# Nanobody changes at the interface with a SWIM zinc finger protein

The target is a SWIM zinc finger family protein from Methanobrevibacter sp., and the binder is a 115-residue nanobody.

Target sequence: MIDGYDWQLDFHYRENGTGKNYYKSGRVKFIEKNGNTVNAIVLDDYEFKVKIKLCDEKYVDSISCECGEQSCKHMAACLHLLSNEDVPDNQRKFREIDEIVDNLESDELIIFVKKQLKNDFNFYREFKNEFEP

Starting nanobody sequence: EVQLVESGGGLVQTGDSLRLSCAASGSTFNNNAMAWFRQAPGKQRELVARVYPDGDTDYADFAKVRFTISRDTAKQTVYLQMSSLRPEDTAVYYCAVGIRYRLYWGQGTQVTVSS

Structure prediction before any mutation:
């Protein structure tokens, strides 16, 4: 968790207060932490992506939001969450995935991808969208 | 670098007024929000009031009526005017400034309100 006092003065009380309400009402729909990198999605009129860089997993170094505003309510919602909840680090899990995939031969990977395409309609749709001209 | 020095604390009686000052040095803070916090014995530090670069202010519920924050940018000084003081206002009062998502704190000034 980050310190709840460190960041709040960088936000006007209106954005801070709205952000607190957004956090408490469950509008931070997705959040994940990977070491010093936090990625989140905040529901407002749209889903806005928020990216947070930490220092020593404890201090806020920088923040950006897709809304394009500085010190916005979406950022404040994420920071309220990080100040009040422990967000588990997925970095070890992702390293294990990378190690597995990086050590596969290309033909092994192709066989597996074809199998998944045959067995998962949503994966099939996403794969066609990504790779078909 | 950043230095904040609080002054004006002391022992006062219930109903008295007191003005705290916070002198900031090491930079100009015209583009930074500044605040007063307090910490009573055995309690967590809590916000009292804050002032933003645009001059807008915000107060904790307990402070809205009785306390006024103000800033003199020429002197780099932030004030907390406290009136109608009560024993529950007894605390160490801290000045703070927010810079790039970090707080910098003064040493604090003791306010003691006797019944």
């Amino acid at each position: 968790m980050i310190d709840g006092y460190d960041w709040q003065l960088d936000f006007h009380y209106r954005e801070n207060g709205t952000g607190k309400n957004y956090y408490k009402s469950g509008r931070v729909k997705f959040i994940e932490k990977n070491g010093n990198t936090v990625n989140a999605i905040v529901l407002d009129d749209y889903e806005f992506k928020v990216k947070i860089k930490l220092c020593d997993e404890k201090y806020v170094d920088s923040i950006s939001c897709e809304c394009g505003e500085q010190s916005c309510k979406h950022m404040a919602a994420c920071l309220h969450l990080l100040s009040n909840e422990d967000v588990p680090d997925n970095q070890r899990k992702f390293r294990e995935i990378d190690e597995i995939v990086d050590n596969l031969e290309s033909d092994e990977l192709i066989i597996f991808v074809k199998k998944q395409l045959k067995n998962d309609f949503n994966f099939y749709r996403e794969f066609k969208n990504e790779f078909e001209p | 670098e950043v230095q904040l020095v609080e002054s004006g604390g002391g022992l006062v009686q219930t109903g008295d007024s007191l003005r705290l000052s916070c002198a900031a040095s090491g930079s100009t803070f015209n583009n930074n929000a500044m605040a007063w916090f307090r910490q009573a014995p055995g309690k967590q530090r809590e916000l009292v009031a804050r002032v933003y670069p645009d001059g807008d202010t915000d107060y904790a519920d307990f402070a809205k009526v009785r306390f006024t924050i103000s800033r003199d940018t020429a002197k780099q000084t932030v004030y907390l005017q406290m009136s109608s003081l009560r024993p529950e206002d007894t605390a160490v009062y801290y000045c703070a400034v927010g810079i790039r998502y970090r707080l910098y704190w003064g040493q604090g000034t003791q306010v003691t309100v006797s019944s």

The site comprises a partly helical target segment, Tyr5 to Tyr13, and strand residues Tyr59 to Ile63. Numbering is sequential along each chain rather than by an antibody scheme, and residues not assigned to the target are the binder's. All structures and outcomes are computed, with none measured in an experiment. Each mutant is built on and compared with the template, the best design so far.

## 1. Positions 33 and 56

With alanine 33 changed to valine and aspartate 56 to asparagine, the nanobody is predicted to be a far looser partner. Val33 in CDR1 still rests against target Leu9. In CDR2, Asp56 hydrogen-bonds to target His12 and pairs with target Arg14, whereas Asn56 holds no lasting contact. The lost charge may be responsible, although the bulkier valine could contribute.

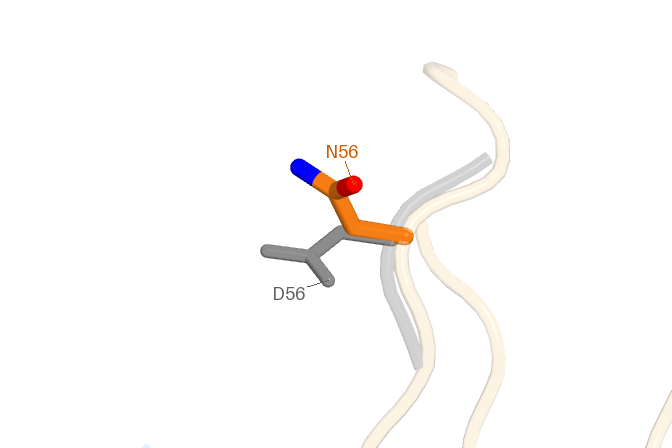
Aspartate 56 (gray) to asparagine (orange), with the old binder laid onto the new pose; target residues, blue in other close-ups, are too distant to appear. These views use one predicted model apiece and draw its polar contacts as dashes; the text follows the consensus of the predictions, so the two can differ.

## 2. Positions 99 and 102

Changing isoleucine 99 to alanine and arginine 102 to lysine, both in CDR3, hurts predicted binding. Residue 99 only grazes target Asp10 in either form. Lys102 keeps the backbone hydrogen bond with target Asp6 but leaves target Tyr59, whose ring may prefer arginine's flat guanidinium group.

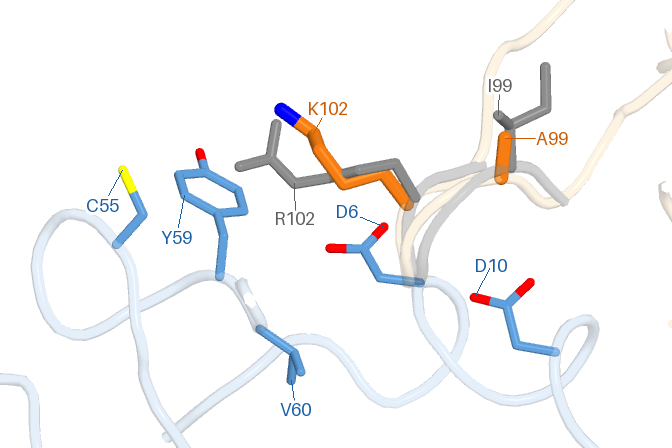
Isoleucine 99 to alanine and arginine 102 to lysine, with target Asp6, Asp10 and Tyr59.

## 3. Positions 97 and 103

Changing valine 97 to isoleucine and leucine 103 to phenylalanine is expected to leave a much weaker binder. Both CDR3 positions keep their neighbors: 97 brushes target Leu9, and 103 lies against target Tyr5, Asp6 and Leu9. The Arg100 backbone, however, loses its hydrogen bond to target Asp10, suggesting that added bulk displaces the loop.

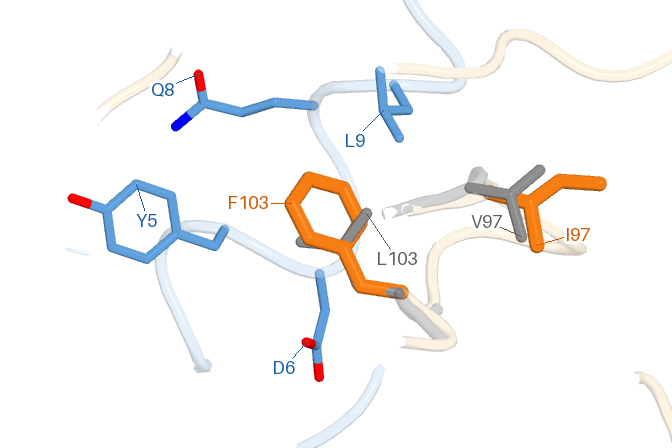
Valine 97 to isoleucine and leucine 103 to phenylalanine, with target Tyr5, Asp6 and Leu9.

## 4. Positions 96 and 101

For modelled binding, changing alanine 96 to valine and tyrosine 101 to phenylalanine is detrimental. Residue 96 remains at the fringe of target Leu9. Phe101, like tyrosine, nestles among target Trp7, Asp10, Phe11, Val60 and Ile63, and Arg102 gains a hydrogen bond to the target Val60 backbone. These contacts do not explain the decline.

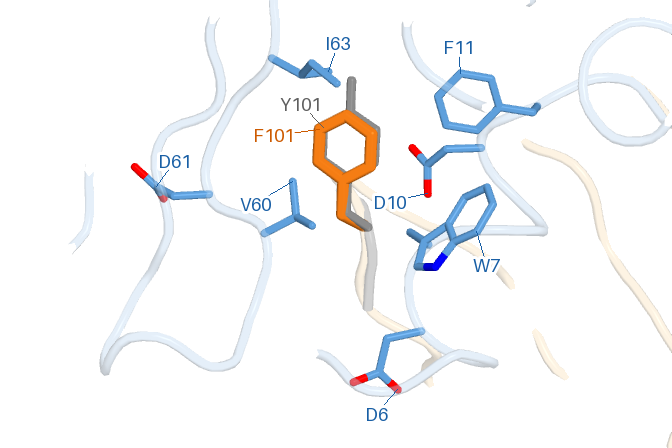
Tyrosine 101 to phenylalanine, with target Trp7, Phe11, Val60 and Ile63.

## 5. Positions 28 and 52

Changing threonine 28 to valine and tyrosine 52 to aspartate proves beneficial in the prediction. Residue 28 in CDR1 has no stable target contact in either form. In CDR2, Tyr52 hydrogen-bonds to the target backbone at Phe11 and Tyr13; Asp52 keeps the latter bond and adds one to target His12. Arg50 now bonds to the target backbone at Gln8 and Phe11 and leans on target Tyr13. The smaller, acidic neighbor may help position this arginine, though neither change is tested alone. Both enter the template.

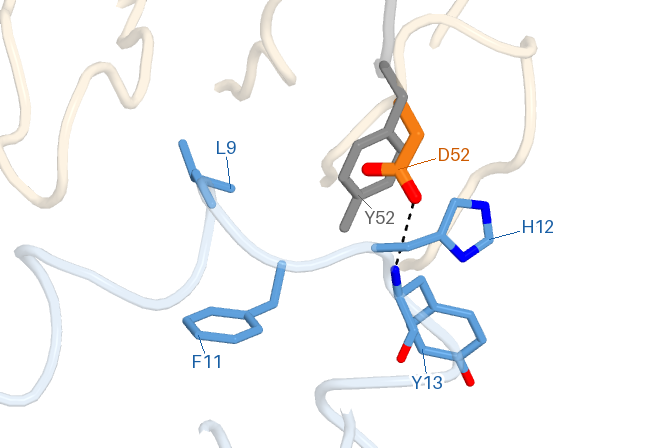
Tyrosine 52 to aspartate, with target Phe11, His12 and Tyr13.

## 6. Positions 50 and 57

With arginine 50 changed to phenylalanine and threonine 57 to valine, the modelled partnership is much looser. Phe50 still meets target Leu9, but its ring cannot donate arginine's hydrogen bonds, a likely cost. Val57 loses a marginal contact with target Tyr13, and Asp52 no longer bonds to that residue's backbone.

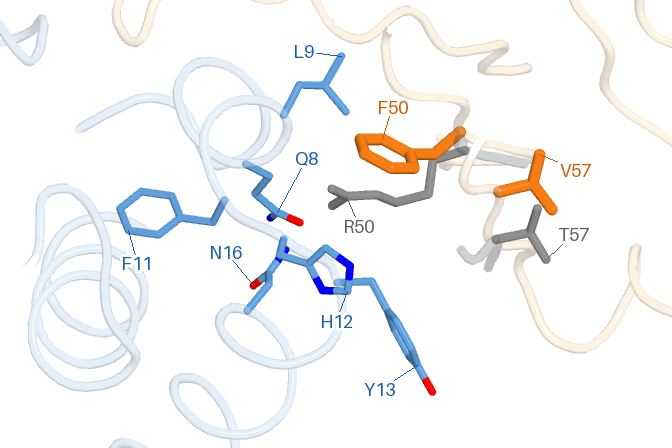
Arginine 50 to phenylalanine and threonine 57 to valine, with target Gln8, Leu9, Phe11 and Tyr13.

## 7. Positions 56 and 99

Changing aspartate 56 to glutamate and isoleucine 99 to arginine leaves predicted binding about the same. The longer acid trades a hydrogen bond to target His12 for a salt bridge with target Arg14, while the Arg99 backbone bonds to target Asp10. Gains and losses may cancel, and the template is retained.

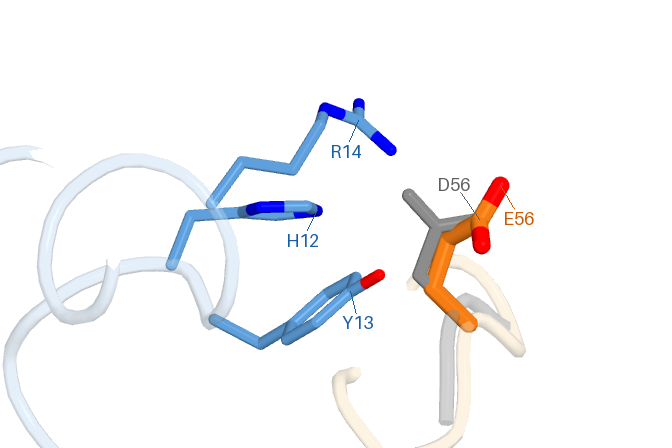
Aspartate 56 to glutamate, with target His12, Tyr13 and Arg14.

## 8. Positions 98 and 102

Changing glycine 98 to proline and arginine 102 to tyrosine gives a far weaker predicted binder. In the template, Gly98 skims target Leu9 and Asp10, and Arg102 engages target Asp6, Tyr59 and Val60. The mutant cannot be placed reliably, so distortion of CDR3 by the rigid proline is only a conjecture.

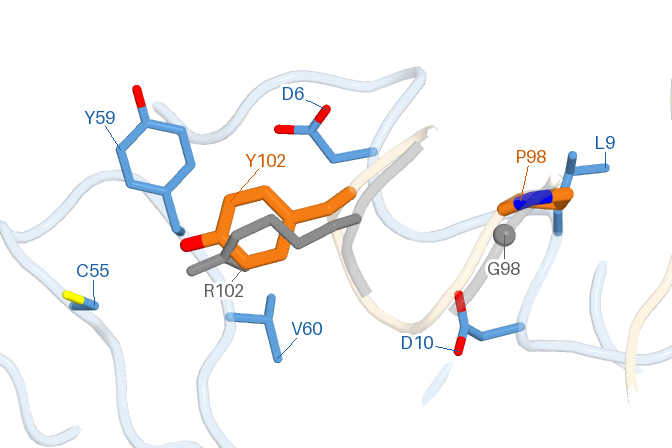
Glycine 98 to proline and arginine 102 to tyrosine, laid onto the template's pose, with target Asp6, Asp10 and Tyr59.

## 9. Positions 50 and 58

For computed binding, changing arginine 50 to tyrosine and aspartate 58 to phenylalanine is unfavorable. Both rings contact target Tyr13, as their predecessors do, and Tyr50 bonds to its backbone. This apparently fails to offset the loss of arginine's bonds to target Gln8 and Phe11 and of Asp52's hold on target His12 and Tyr13.

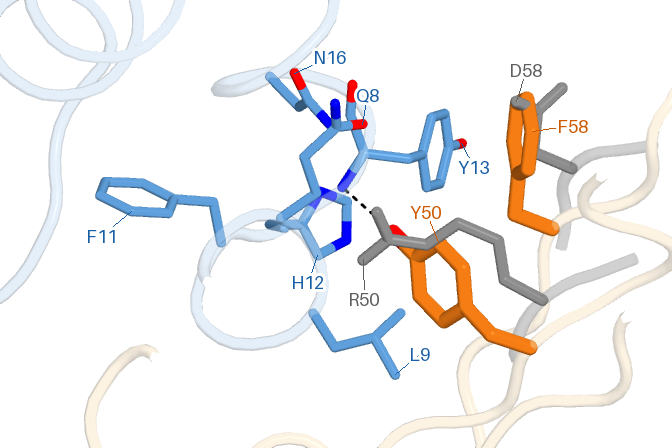
Arginine 50 to tyrosine and aspartate 58 to phenylalanine, with target Leu9, His12 and Tyr13.

## 10. Positions 97 and 103

If valine 97 is changed to leucine and leucine 103 to tyrosine, the target is expected to find the nanobody a far looser partner. No trustworthy pose emerges. As in mutant 3, both side chains grow, so space beside target Tyr5 and Leu9 may be limited.

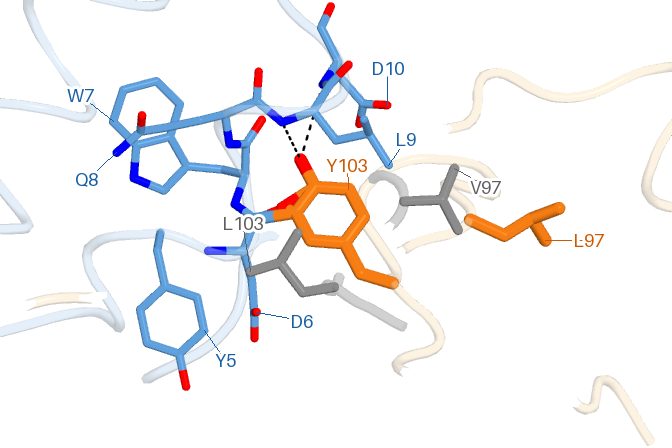
Valine 97 to leucine and leucine 103 to tyrosine, with target Tyr5, Asp6 and Leu9.

## 11. Positions 50 and 56

Changing arginine 50 to leucine and aspartate 56 to tyrosine impairs modelled binding. Leu50 retains only the contact with target Leu9, Tyr56 moves from target His12 to Tyr13, and Asp52 releases both of those residues. Nonpolar packing seems a poor substitute for this polar network.

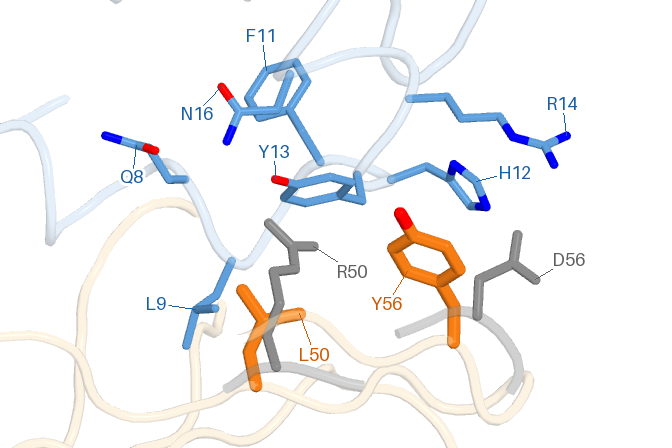
Arginine 50 to leucine and aspartate 56 to tyrosine, with target Leu9, His12 and Tyr13.

## 12. Positions 56 and 99

Changing aspartate 56 to asparagine and isoleucine 99 to leucine is predicted to leave a weaker binder. Asn56 keeps the bond to target His12 and touches target Tyr13, which Asp58 relinquishes. The Leu99 backbone gains a bond to target Asp10. Together with mutants 1, 7 and 11, this suggests a preference for negative charge at 56.

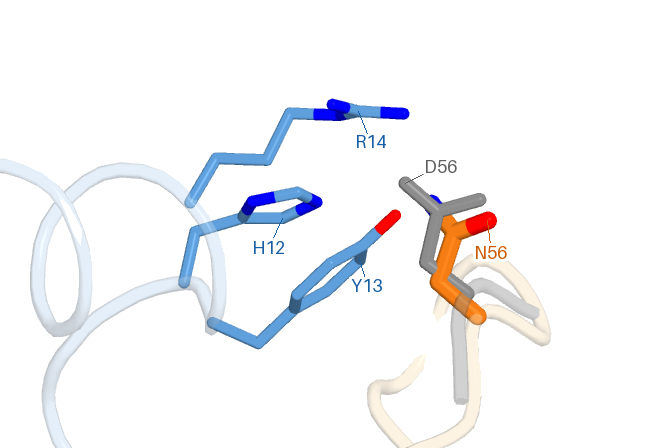
Aspartate 56 to asparagine, with target His12, Tyr13 and Arg14.

## 13. Positions 52 and 102

For predicted binding, changing aspartate 52 to histidine and arginine 102 to isoleucine is strongly detrimental. The changes remove both the acid beside target His12 and the long cation against target Tyr59. The resulting pose is too uncertain to show which matters more.

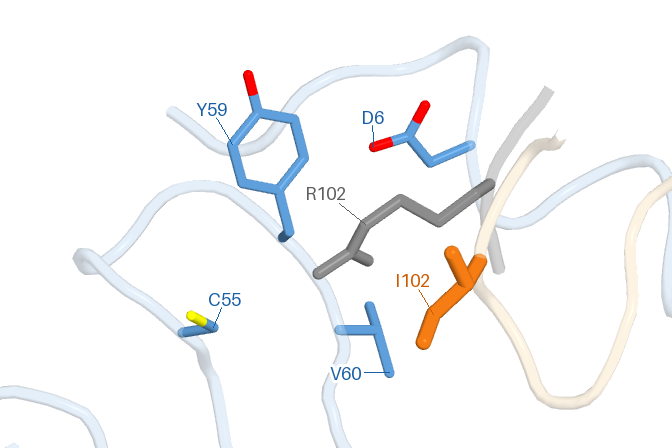
Arginine 102 to isoleucine, with target Asp6, Tyr59 and Val60.

## 14. Positions 50 and 52

Changing arginine 50 to glycine and aspartate 52 to serine proves harmful to computed binding. Gly50 scarcely reaches target Tyr13, and Ser52 makes no persistent contact. Both are probably too short to maintain the template's hydrogen bonds along target Gln8 to Tyr13.

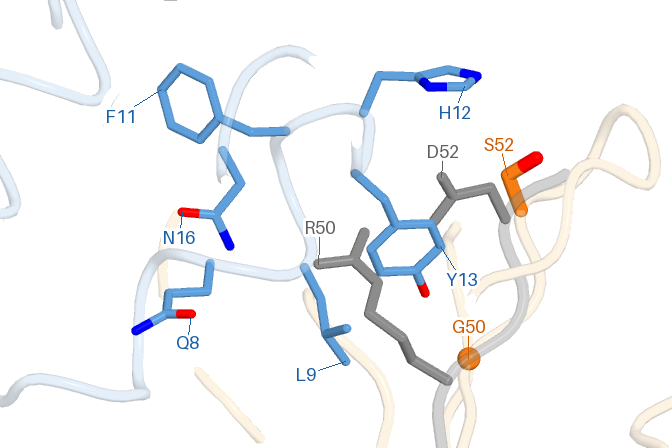
Arginine 50 to glycine and aspartate 52 to serine, with target Gln8, Phe11, His12 and Tyr13.

## 15. Positions 100 and 103

With arginine 100 changed to asparagine and leucine 103 to isoleucine, the nanobody is predicted to be a far tighter partner. The backbone at 100 still bonds to target Asp10. Ile103 preserves leucine's packing, and its backbone adds hydrogen bonds to target Asp6. Framework Arg45 and Trp105 close onto target Tyr5, and Arg50 bonds to the target Leu9 backbone, although Asp52 and Asp56 lose some contact. Isoleucine's different branching may seat CDR3 better without adding bulk, but the two changes cannot be separated. Both enter the template.

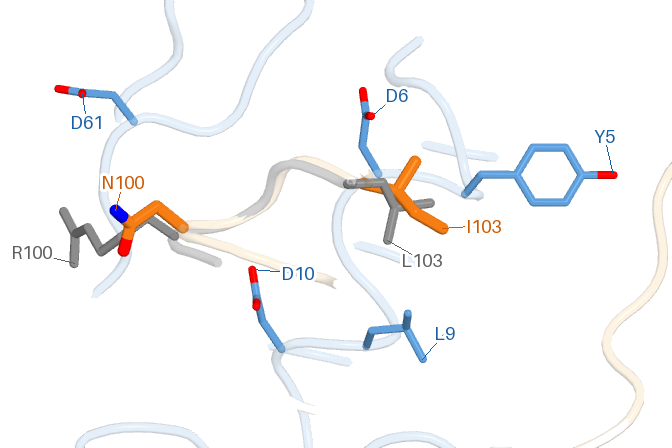
Arginine 100 to asparagine and leucine 103 to isoleucine, with target Tyr5, Asp6, Leu9 and Asp10.

## 16. Positions 58 and 102

Changing aspartate 58 to tyrosine and arginine 102 to methionine greatly hurts predicted binding. The positions still contact target Tyr13 and Tyr59, respectively. Neutral Met102, however, lacks the salt bridge and backbone bond that Arg102 makes with target Asp6 in this template. That loss may explain why Phe37 and Arg45 leave neighboring target Tyr5.

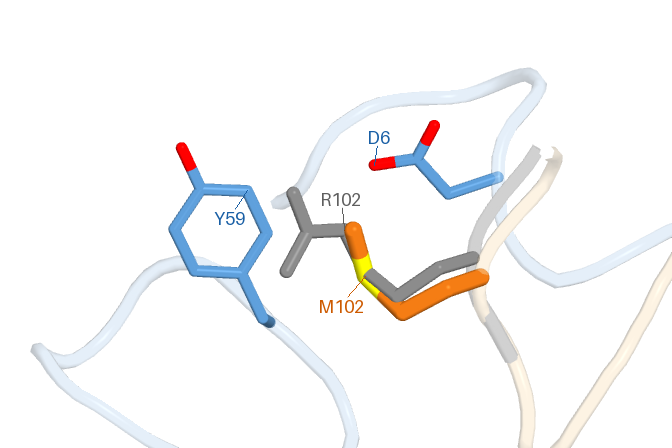
Arginine 102 to methionine, with target Asp6 and Tyr59.

## 17. Positions 98 and 101

Changing glycine 98 to lysine and tyrosine 101 to arginine is expected to yield a weaker binder. The pose shifts, with new salt bridges from Lys98 to target Asp10 and from Arg101 to target Asp61. Tyrosine's packing against target Trp7, Phe11 and Ile63 disappears, and Arg50, Asp56 and Asn100 lose hydrogen bonds. Charge pairing apparently does not compensate.

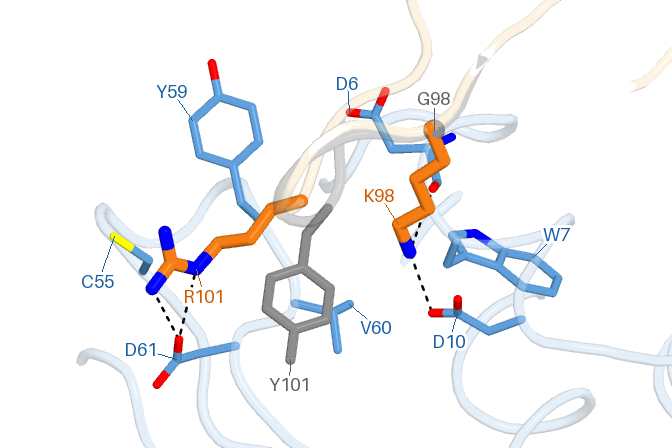
Glycine 98 to lysine and tyrosine 101 to arginine, with the old binder laid onto the new pose beside target Trp7, Asp10 and Asp61.

## Final design and site preferences

Mutant 15 is the best design, predicted to bind far better than the start. It carries threonine 28 to valine, tyrosine 52 to aspartate, arginine 100 to asparagine and leucine 103 to isoleucine.

Final sequence: EVQLVESGGGLVQTGDSLRLSCAASGSVFNNNAMAWFRQAPGKQRELVARVDPDGDTDYADFAKVRFTISRDTAKQTVYLQMSSLRPEDTAVYYCAVGINYRIYWGQGTQVTVSS

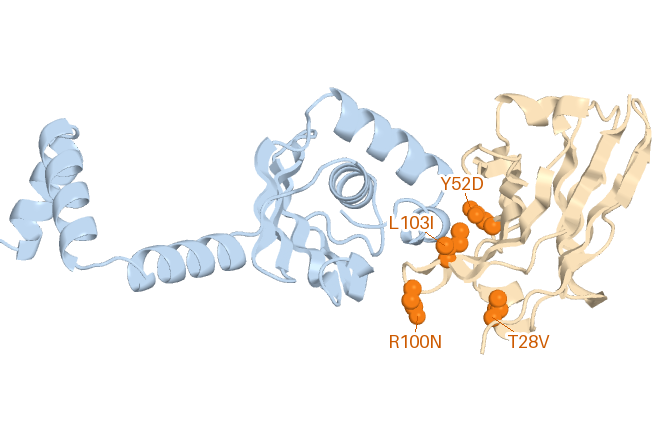
The final complex, with the target pale blue, the binder pale orange and the changed side chains as orange spheres.

Because every mutant pairs two changes, single-position preferences are inferences. In CDR2, the predictions favor arginine at 50 to donate hydrogen bonds to the target backbone, aspartate beside it at 52, and an acid at 56 near target His12. In CDR3, they favor tyrosine at 101 against the target's hydrophobic Trp7, Phe11, Val60 and Ile63, and arginine at 102 between target Asp6 and Tyr59. Isoleucine at 103, accompanied by asparagine at 100, suits target Tyr5 and Leu9, with framework Phe37, Arg45 and Trp105 also enclosing that tyrosine.

The predictions disfavor replacing Arg50 or Arg102, neutralizing 56, enlarging 97 together with an aromatic at 103, and trading the aromatic packing at 101 for salt bridges.